Researcher: An arginine with an aspartate right beside it marks a helix on our target, L-rhamnose mutarotase from Pseudoalteromonas rubra. The binder is a minibinder of 91 residues.

Target sequence: MKSYGFSINFKDDASREHYEALHRDVWPEVKDAFEKMGIKSMQLFHMPPLKLFMYIEADERLVIERDFKQYVNIGPKVKEWDELCGGLLQRLENNQGVTDWLPMEKIYAYDRRDHRVEF

Starting binder: SLKGGASEEDLEDFIDSAYFWSVNLYETIPVEELVEYAVEDAKALGVLSDLSDEKLRRVAEQFVLNVGENKPTEEEAAAQLEAIYEEIAAQ

Folding the sequences together gives this model.
């Protein structure tokens, strides 16, 4: 099991509201694609005013840049979803990478399902 | 063997992903790119680990072509993978 953190901004408050509304009912085609990519959990966190964080847990299959590049080619609904959501976001000014989401450094992990003590 | 040192779950995950990418992206992206997906996933999951890189690529290529051209069920594709592996591993 691997985990990943990413950060980005919403373009503006209206974009944030729209993005959140879309995620109240994520399209079935998008969820199916995430499952086949080996994604086990995806969580989004809003830090006001406009900061967005994404946390992903996935098995060893997932190669972030490879798979997210190609998942839009599965079908027109996934492509439409990606364009719609991406159009509401703004890359961070300190992001020097090739993708709009800025990868975050993982500095600690705890998972009780890996036989760790619960207490 | 197909699993090599991997778990049964890892083998099932490999087949699910390789089938999914092949059945959905065949003729959308180059076959060589689909083959690289399967090769990378096999290495990440430890599946087909007894094969040389050359044999692994050949197994992956035949699997991608069979799935993309014939559109088998996933169960049929899993059986085809076993047959492909046995033939190539014996060479």

How should I read the results?

Modeller: Every structure and every effect on binding here is computed, and none is measured. Each step is compared with the reference, the best design so far. The starting binder has no reliable placement on the target, so its contacts are unknown.

Researcher: The first swap is A44Y, in the binder's second helix. What happens?

Modeller: Predicted affinity decreases. The binder still has no dependable pose, so contacts cannot tell us why the large ring fares worse than alanine.

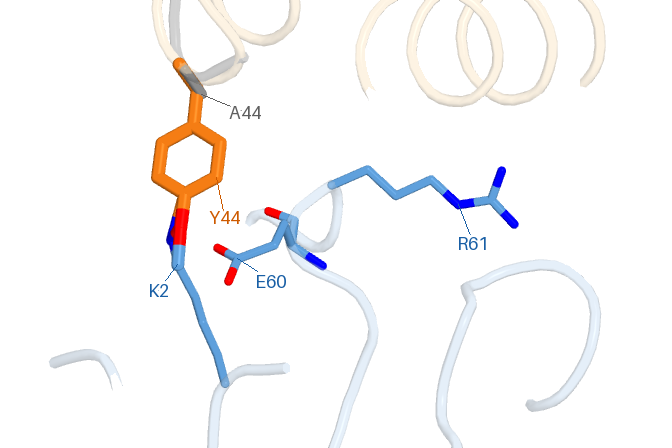
A44Y near target Lys2, Glu60 and Arg61, with the old binder laid onto the new pose (old side chain gray, new one orange, target residues blue). Throughout, dashed lines are the polar contacts of just the one model drawn; only those that persist from model to model count as bonds in the text.

Researcher: And D41E, in the same helix?

Modeller: It lowers predicted affinity. Glutamate keeps the charge and adds reach, but the placement stays uncertain and offers no explanation.

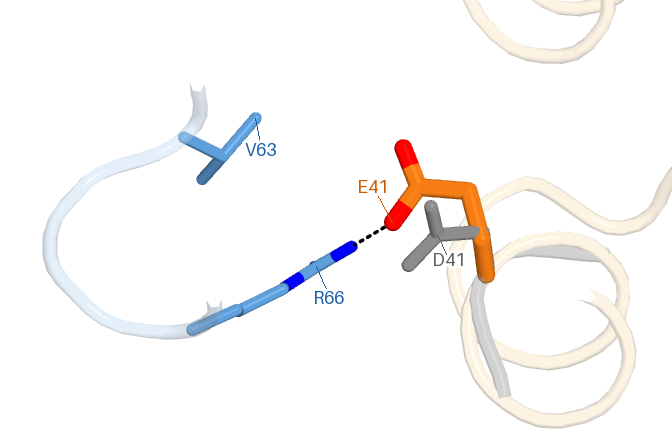
D41E near target Val63 and Arg66, with the old binder laid onto the new pose.

Researcher: What about I29Y, in the loop between the binder's first two helices?

Modeller: Again predicted affinity decreases. Neither version settles on the target, so the cause is unclear.

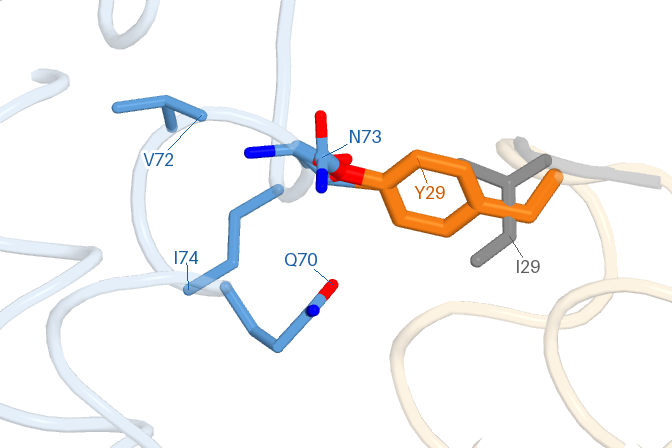
I29Y near target Gln70, Val72, Asn73 and Ile74, with the old binder laid onto the new pose.

Researcher: E40Q turns an acid in the second helix into an amide. What does that do?

Modeller: Predicted affinity increases, and a credible pose appears, with the binder's Gln40 hydrogen-bonded to target Arg66. Glutamate could also pair with arginine, so that bond is not a full explanation. Shedding a charge from this acidic binder may help. The E40Q design becomes the reference.

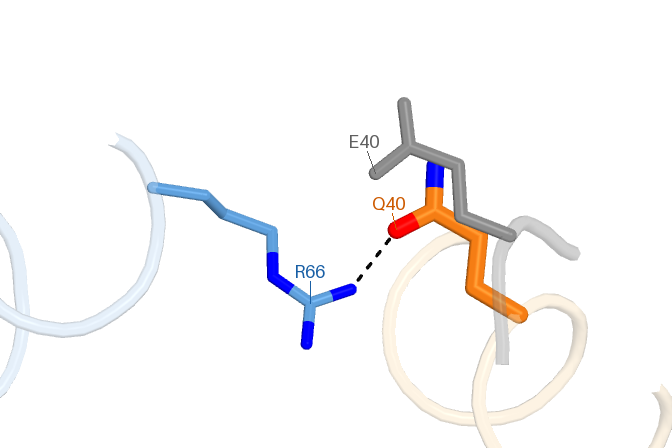
E40Q beside target Arg66.

Researcher: Next come L25N and T28S together. What do the old residues touch?

Modeller: The binder's Leu25, in the first helix, rests against target Asn73 and Ile74, and its loop residue Thr28 meets Asn73. With both swaps, predicted affinity decreases sharply and the pose becomes unreliable. Each removes nonpolar surface, which this patch probably needs, but I cannot divide the blame.

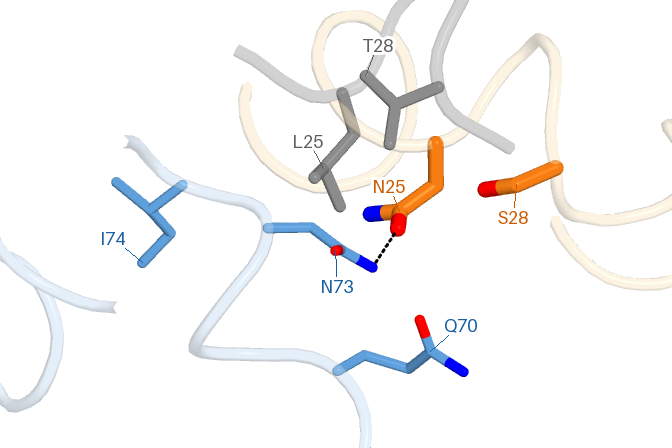
L25N and T28S near target Gln70, Asn73 and Ile74.

Researcher: How about N24E with A44K?

Modeller: Asn24, in the binder's first helix, lies against target Ile74, while its Ala44 sits against target Glu60 and Arg61. The pair brings a decrease in predicted affinity, and the placement turns doubtful. An acid beside isoleucine or a long lysine near arginine could each be responsible.

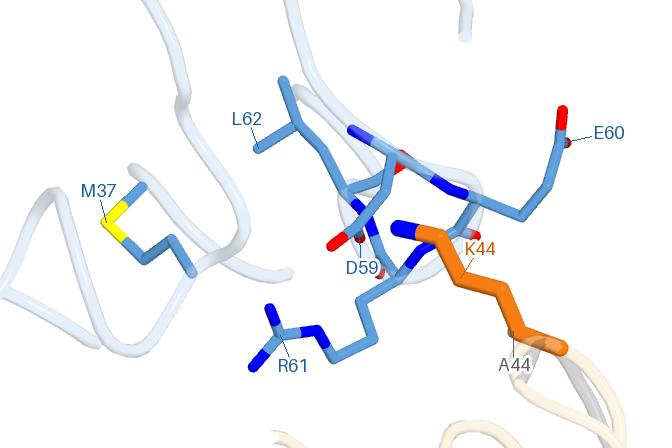
A44K near target Met37, Asp59, Glu60, Arg61 and Leu62, with the variant laid onto the earlier design's pose.

Researcher: What if F20V, I29H and Y37W come together?

Modeller: The binder's Phe20, in the first helix, covers target Ala33, Lys36 and Ile74, and its Ile29 grazes Gln70. Its Tyr37, in the second helix, leans on target Arg66 and Gln70 and hydrogen-bonds to the Arg66 backbone. Predicted affinity decreases greatly, and no trustworthy pose remains. This step alone cannot say which swap is responsible.

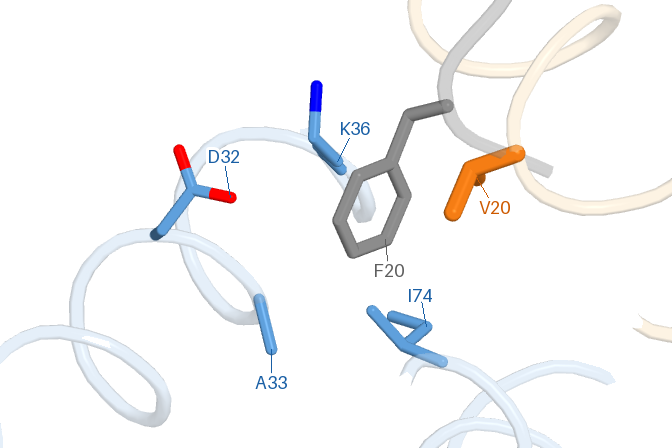
F20V near target Asp32, Ala33, Lys36 and Ile74.

Researcher: And Y37W alone, replacing that same tyrosine against target Arg66 and Gln70?

Modeller: Predicted affinity increases greatly. The binder's Trp37 gives up the backbone hydrogen bond but lies across target Arg66, Asp67 and Gln70, and the broader ring probably covers that helix better. Elsewhere, the binder's Trp21 trades contact with target Gln70 for Lys36, and its Asp41 loses a salt bridge to Arg66. This is the new reference, and it suggests that the previous loss involved F20V, I29H or both.

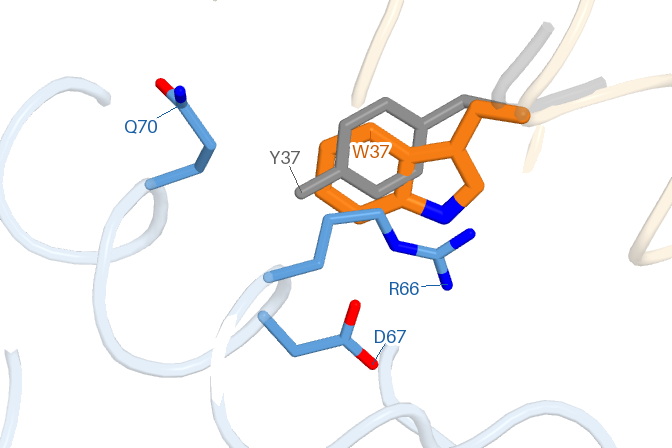
Y37W beside target Arg66, Asp67 and Gln70.

Researcher: N24A trims the binder's asparagine that lies against target Ile74. With what result?

Modeller: A large decrease in predicted affinity. Ala24 only brushes target Asn73 and Ile74. The binder's Phe20 loses target Ala33, its Trp21 and Leu25 shift their contacts to Gln70, and its Asp41 regains the bridge to Arg66. In this design, the asparagine may help seat the first helix.

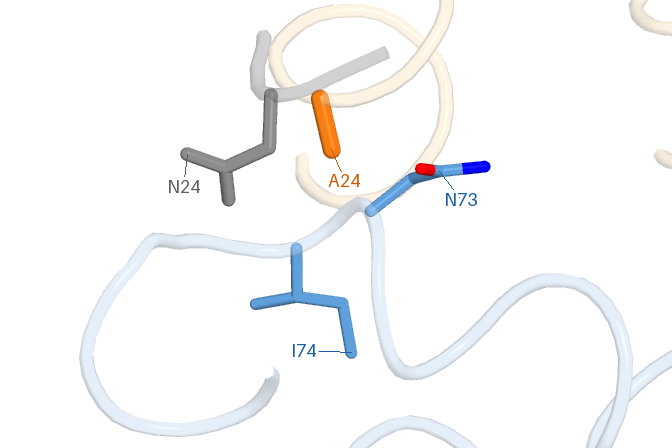
N24A near target Asn73 and Ile74.

Researcher: Suppose N24A comes with T28V, where the binder's threonine meets target Asn73.

Modeller: Predicted affinity decreases, though less than with N24A alone. The binder's Ala24 reaches target Ile74, and its Val28 keeps the Asn73 contact. Its Asp16 and Asp41 gain salt bridges to target Lys36 and Arg66, but Gln40 loses its hydrogen bond and Leu25 leaves target Ile74. Valine seems to soften the cost of the alanine, perhaps by adding nonpolar surface nearby.

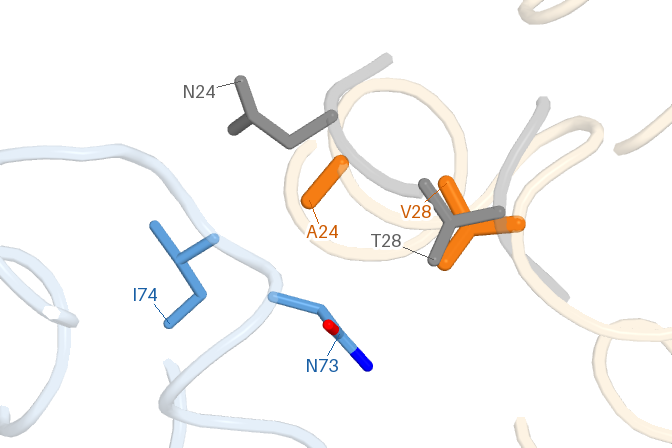
N24A and T28V near target Asn73 and Ile74.

Researcher: What does L48M do?

Modeller: Leu48 is in a binder loop and makes no lasting contact with the target. The swap decreases predicted affinity by a wide margin. Methionine makes no lasting contact either, so the interface does not explain this. The leucine may support the binder's own fold.

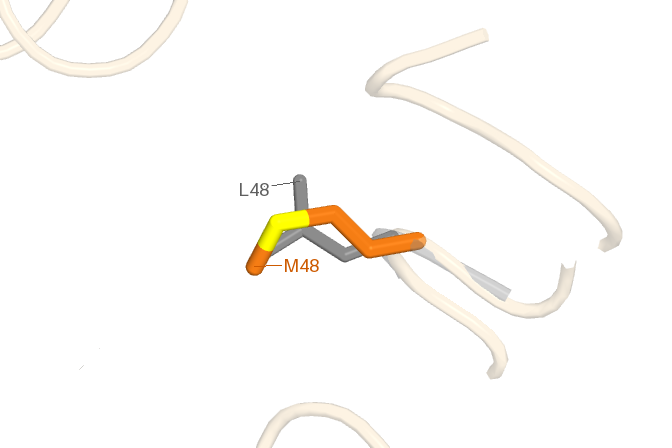
L48M, with no target residue close enough to be drawn.

Researcher: I29V shortens the binder's loop residue that grazes target Gln70. How does it fare?

Modeller: Predicted affinity decreases steeply. Val29 still grazes Gln70, but the binder's neighbouring Thr28 loses its contact with target Asn73. Isoleucine's particular shape may hold this loop in position.

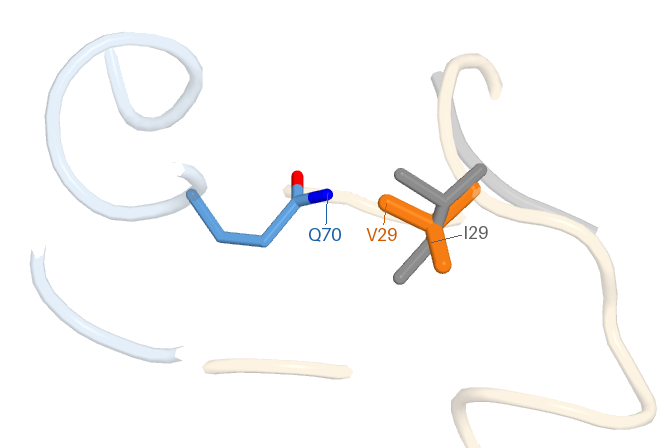
I29V near target Gln70.

Researcher: F20H changes the binder's ring over target Ala33, Lys36 and Ile74. What follows?

Modeller: There is a large decrease in predicted affinity, and the pose can no longer be trusted. Histidine is more polar than phenylalanine, which probably suits this largely hydrocarbon surface poorly.

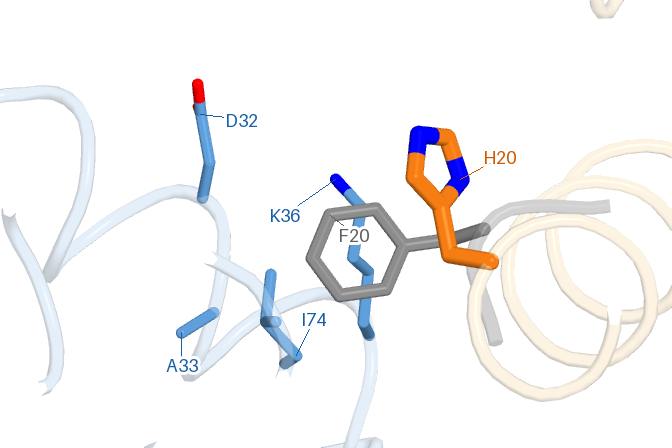
F20H near target Asp32, Ala33, Lys36 and Ile74.

Researcher: Now take F20A, E36Q and W37R together.

Modeller: The binder's Phe20 covers that same patch, its Glu36 in the second helix has no steady partner, and its Trp37 spans target Arg66, Asp67 and Gln70. Predicted affinity increases, making this the reference.

The binder's Arg37 forms a salt bridge with target Asp67, hydrogen-bonds to Gln70 and lies along Arg66 despite their like charges. Ala20 touches only target Lys36, and Gln36 still has no partner. The binder's Asp16 gains a bridge to Lys36 while nearing the like-charged target Asp32. Its Leu25 trades target Ile74 for Gln70, and its Thr28 loosens from Asn73. The new polar pairings may outweigh the lost rings, but no single swap can take the credit.

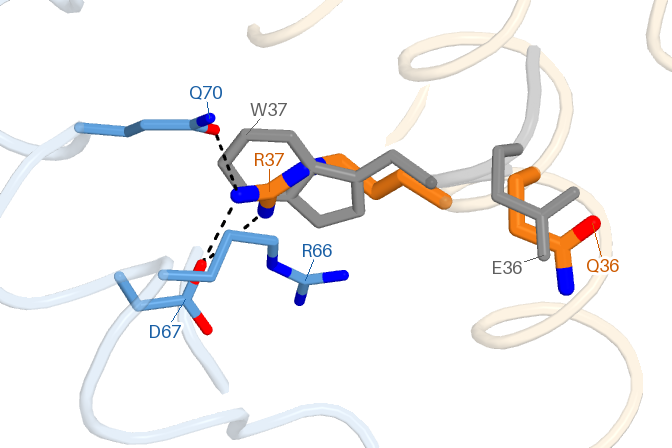
W37R and E36Q, with target Arg66, Asp67 and Gln70.

Researcher: What about N24Q with L45D?

Modeller: The binder's Asn24 now both touches target Ile74 and hydrogen-bonds to its backbone. Leu45, in the binder's second helix, rests on target Arg61. Predicted affinity decreases heavily, leaving no dependable pose. Glutamine may be too long for that spot, or aspartate may fail to replace leucine's contact with the arginine's hydrocarbon stem.

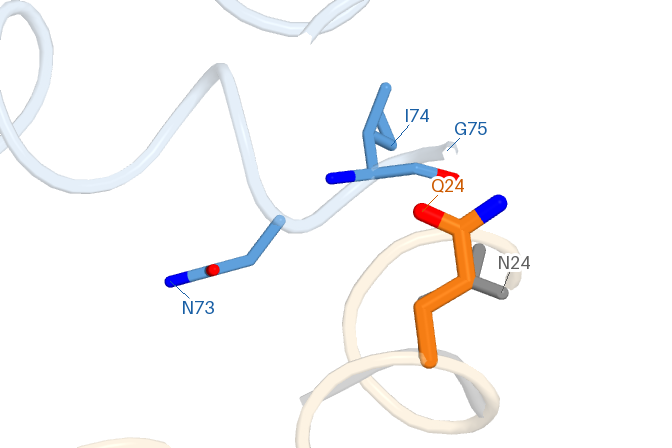
N24Q near target Asn73, Ile74 and Gly75, with the variant laid onto the earlier design's pose.

Researcher: R37E reverses the charge of the binder residue that meets target Arg66, Asp67 and Gln70. Which way does it go?

Modeller: Toward a large decrease in predicted affinity, with the placement now uncertain. Glutamate might suit target Arg66, but it would face a like charge in Asp67 and offers little of a ring's or an arginine's flat surface.

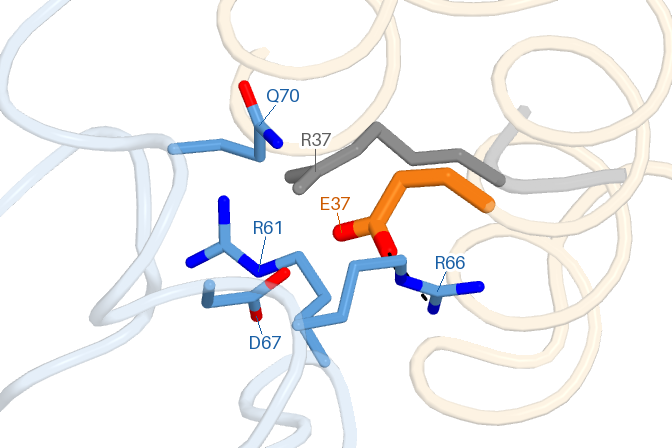
R37E near target Arg61, Arg66, Asp67 and Gln70.

Researcher: And R37K, which keeps the positive charge at those same contacts?

Modeller: Here too predicted affinity decreases sharply, and the pose is unresolved. Charge alone is evidently not enough. Arginine's flat tip can stack and donate hydrogen bonds in several directions. Tyrosine and tryptophan also supported a pose here, so a broad, flat group may be what matters.

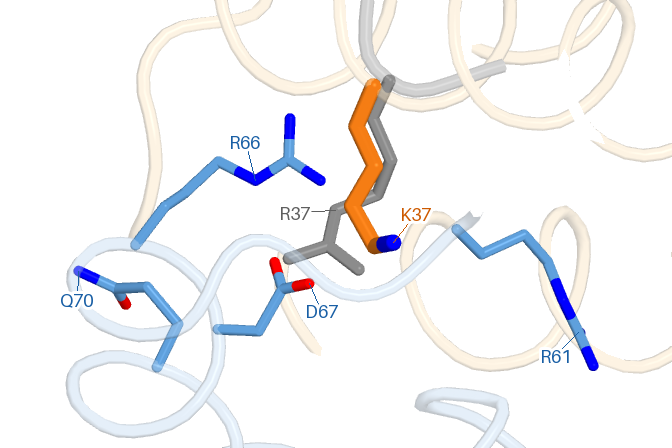
R37K near target Arg61, Arg66, Asp67 and Gln70.

Researcher: How does A20F do alongside I29L?

Modeller: The binder's Ala20 touches target Lys36, and its Ile29 now rests against Gln70. The combination decreases predicted affinity. Phe20 again covers target Ala33, Lys36 and Ile74, and the binder's Leu25 and Thr28 recover their old contacts, but Leu29 only skims Gln70. The binder's Asp16 loses its bridge to Lys36, its Trp21 leaves target Tyr71, and its Asp13 nears the like-charged target Asp59. Those costs may outweigh the added contact, and either swap could cause them.

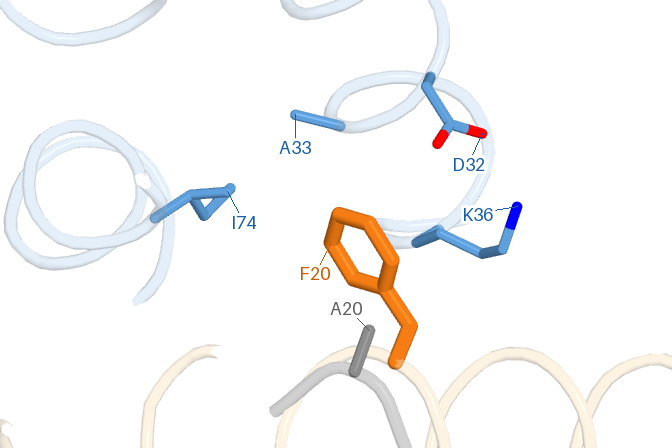
A20F near target Asp32, Ala33, Lys36 and Ile74.

Researcher: What do N24A and T28V do on this reference?

Modeller: Here the binder's Asn24 touches target Ile74 and bonds to its backbone, while its Thr28 only brushes Asn73. Predicted affinity increases, and both swaps are kept. Ala24 nestles against target Asn73 and Ile74, Val28 stays in light contact with Asn73, and the binder's Asp16 is no longer close to target Asp32. This pair lost ground earlier, so its value depends on the other residues. Perhaps, with alanine at binder position 20, the first helix settles in a way that suits another small side chain.

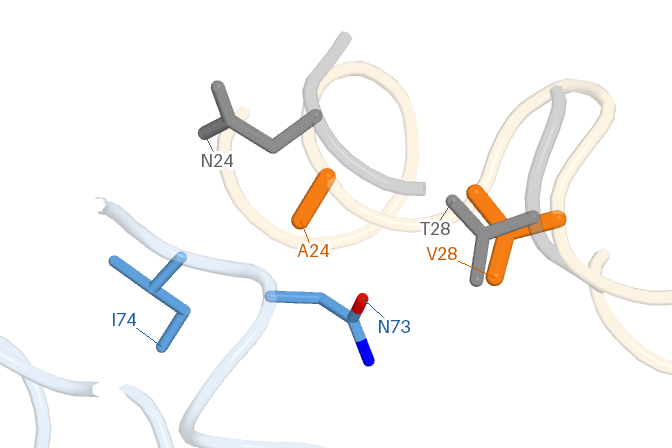
N24A and T28V near target Asn73 and Ile74.

Researcher: Which design is best overall?

Modeller: That one, carrying F20A, N24A, T28V, E36Q, W37R and E40Q. Its predicted affinity is far above the start's, and its modelled interface is confident.

Final binder: SLKGGASEEDLEDFIDSAYAWSVALYEVIPVEELVQRAVQDAKALGVLSDLSDEKLRRVAEQFVLNVGENKPTEEEAAAQLEAIYEEIAAQ

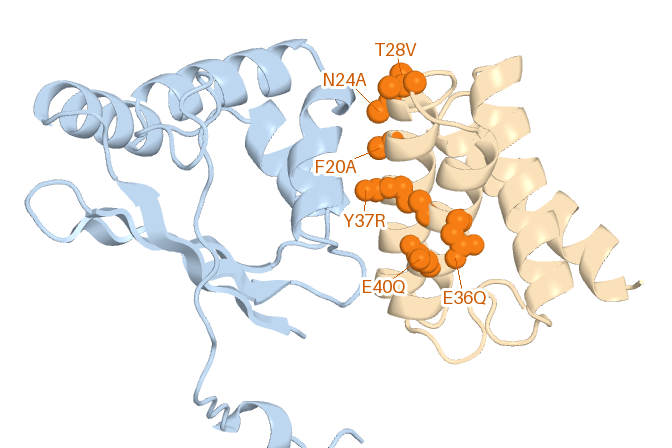
The final complex, with the target pale blue, the binder pale orange and the side chains that differ from the start as orange spheres.

Researcher: So what does this target want from a binder?

Modeller: The predictions favor two helices sharing the work. On the binder's first helix, Trp21 contacts target Met37, Gln70, Tyr71 and Ile74 and hydrogen-bonds to the Lys36 backbone. The binder's Asp13 and Asp16 pair with target Lys40 and Lys36, and its Ser17 bonds to Arg61. These were never swapped, so their importance is inferred from contacts. Nonpolar side chains suit binder positions 20, 24 and 25, facing target Lys36, Gln70, Asn73 and Ile74, though the alanines at 20 and 24 gained only in combination with other swaps.

On the binder's second helix, the predictions favor a broad, flat side chain at 37, with arginine in the best design meeting target Asp67 and Gln70. They also favor a neutral glutamine at 40 for target Arg66, and keeping the binder's Asp41, Ala44 and Leu45 against target Arg61.

They argue against lysine or glutamate at binder position 37, histidine at 20, and probably polar replacements for Leu25 or Leu45 and bulk at 44. They also favor leaving the binder's Ile29 and Leu48 alone, since even conservative swaps there bring large decreases in predicted affinity.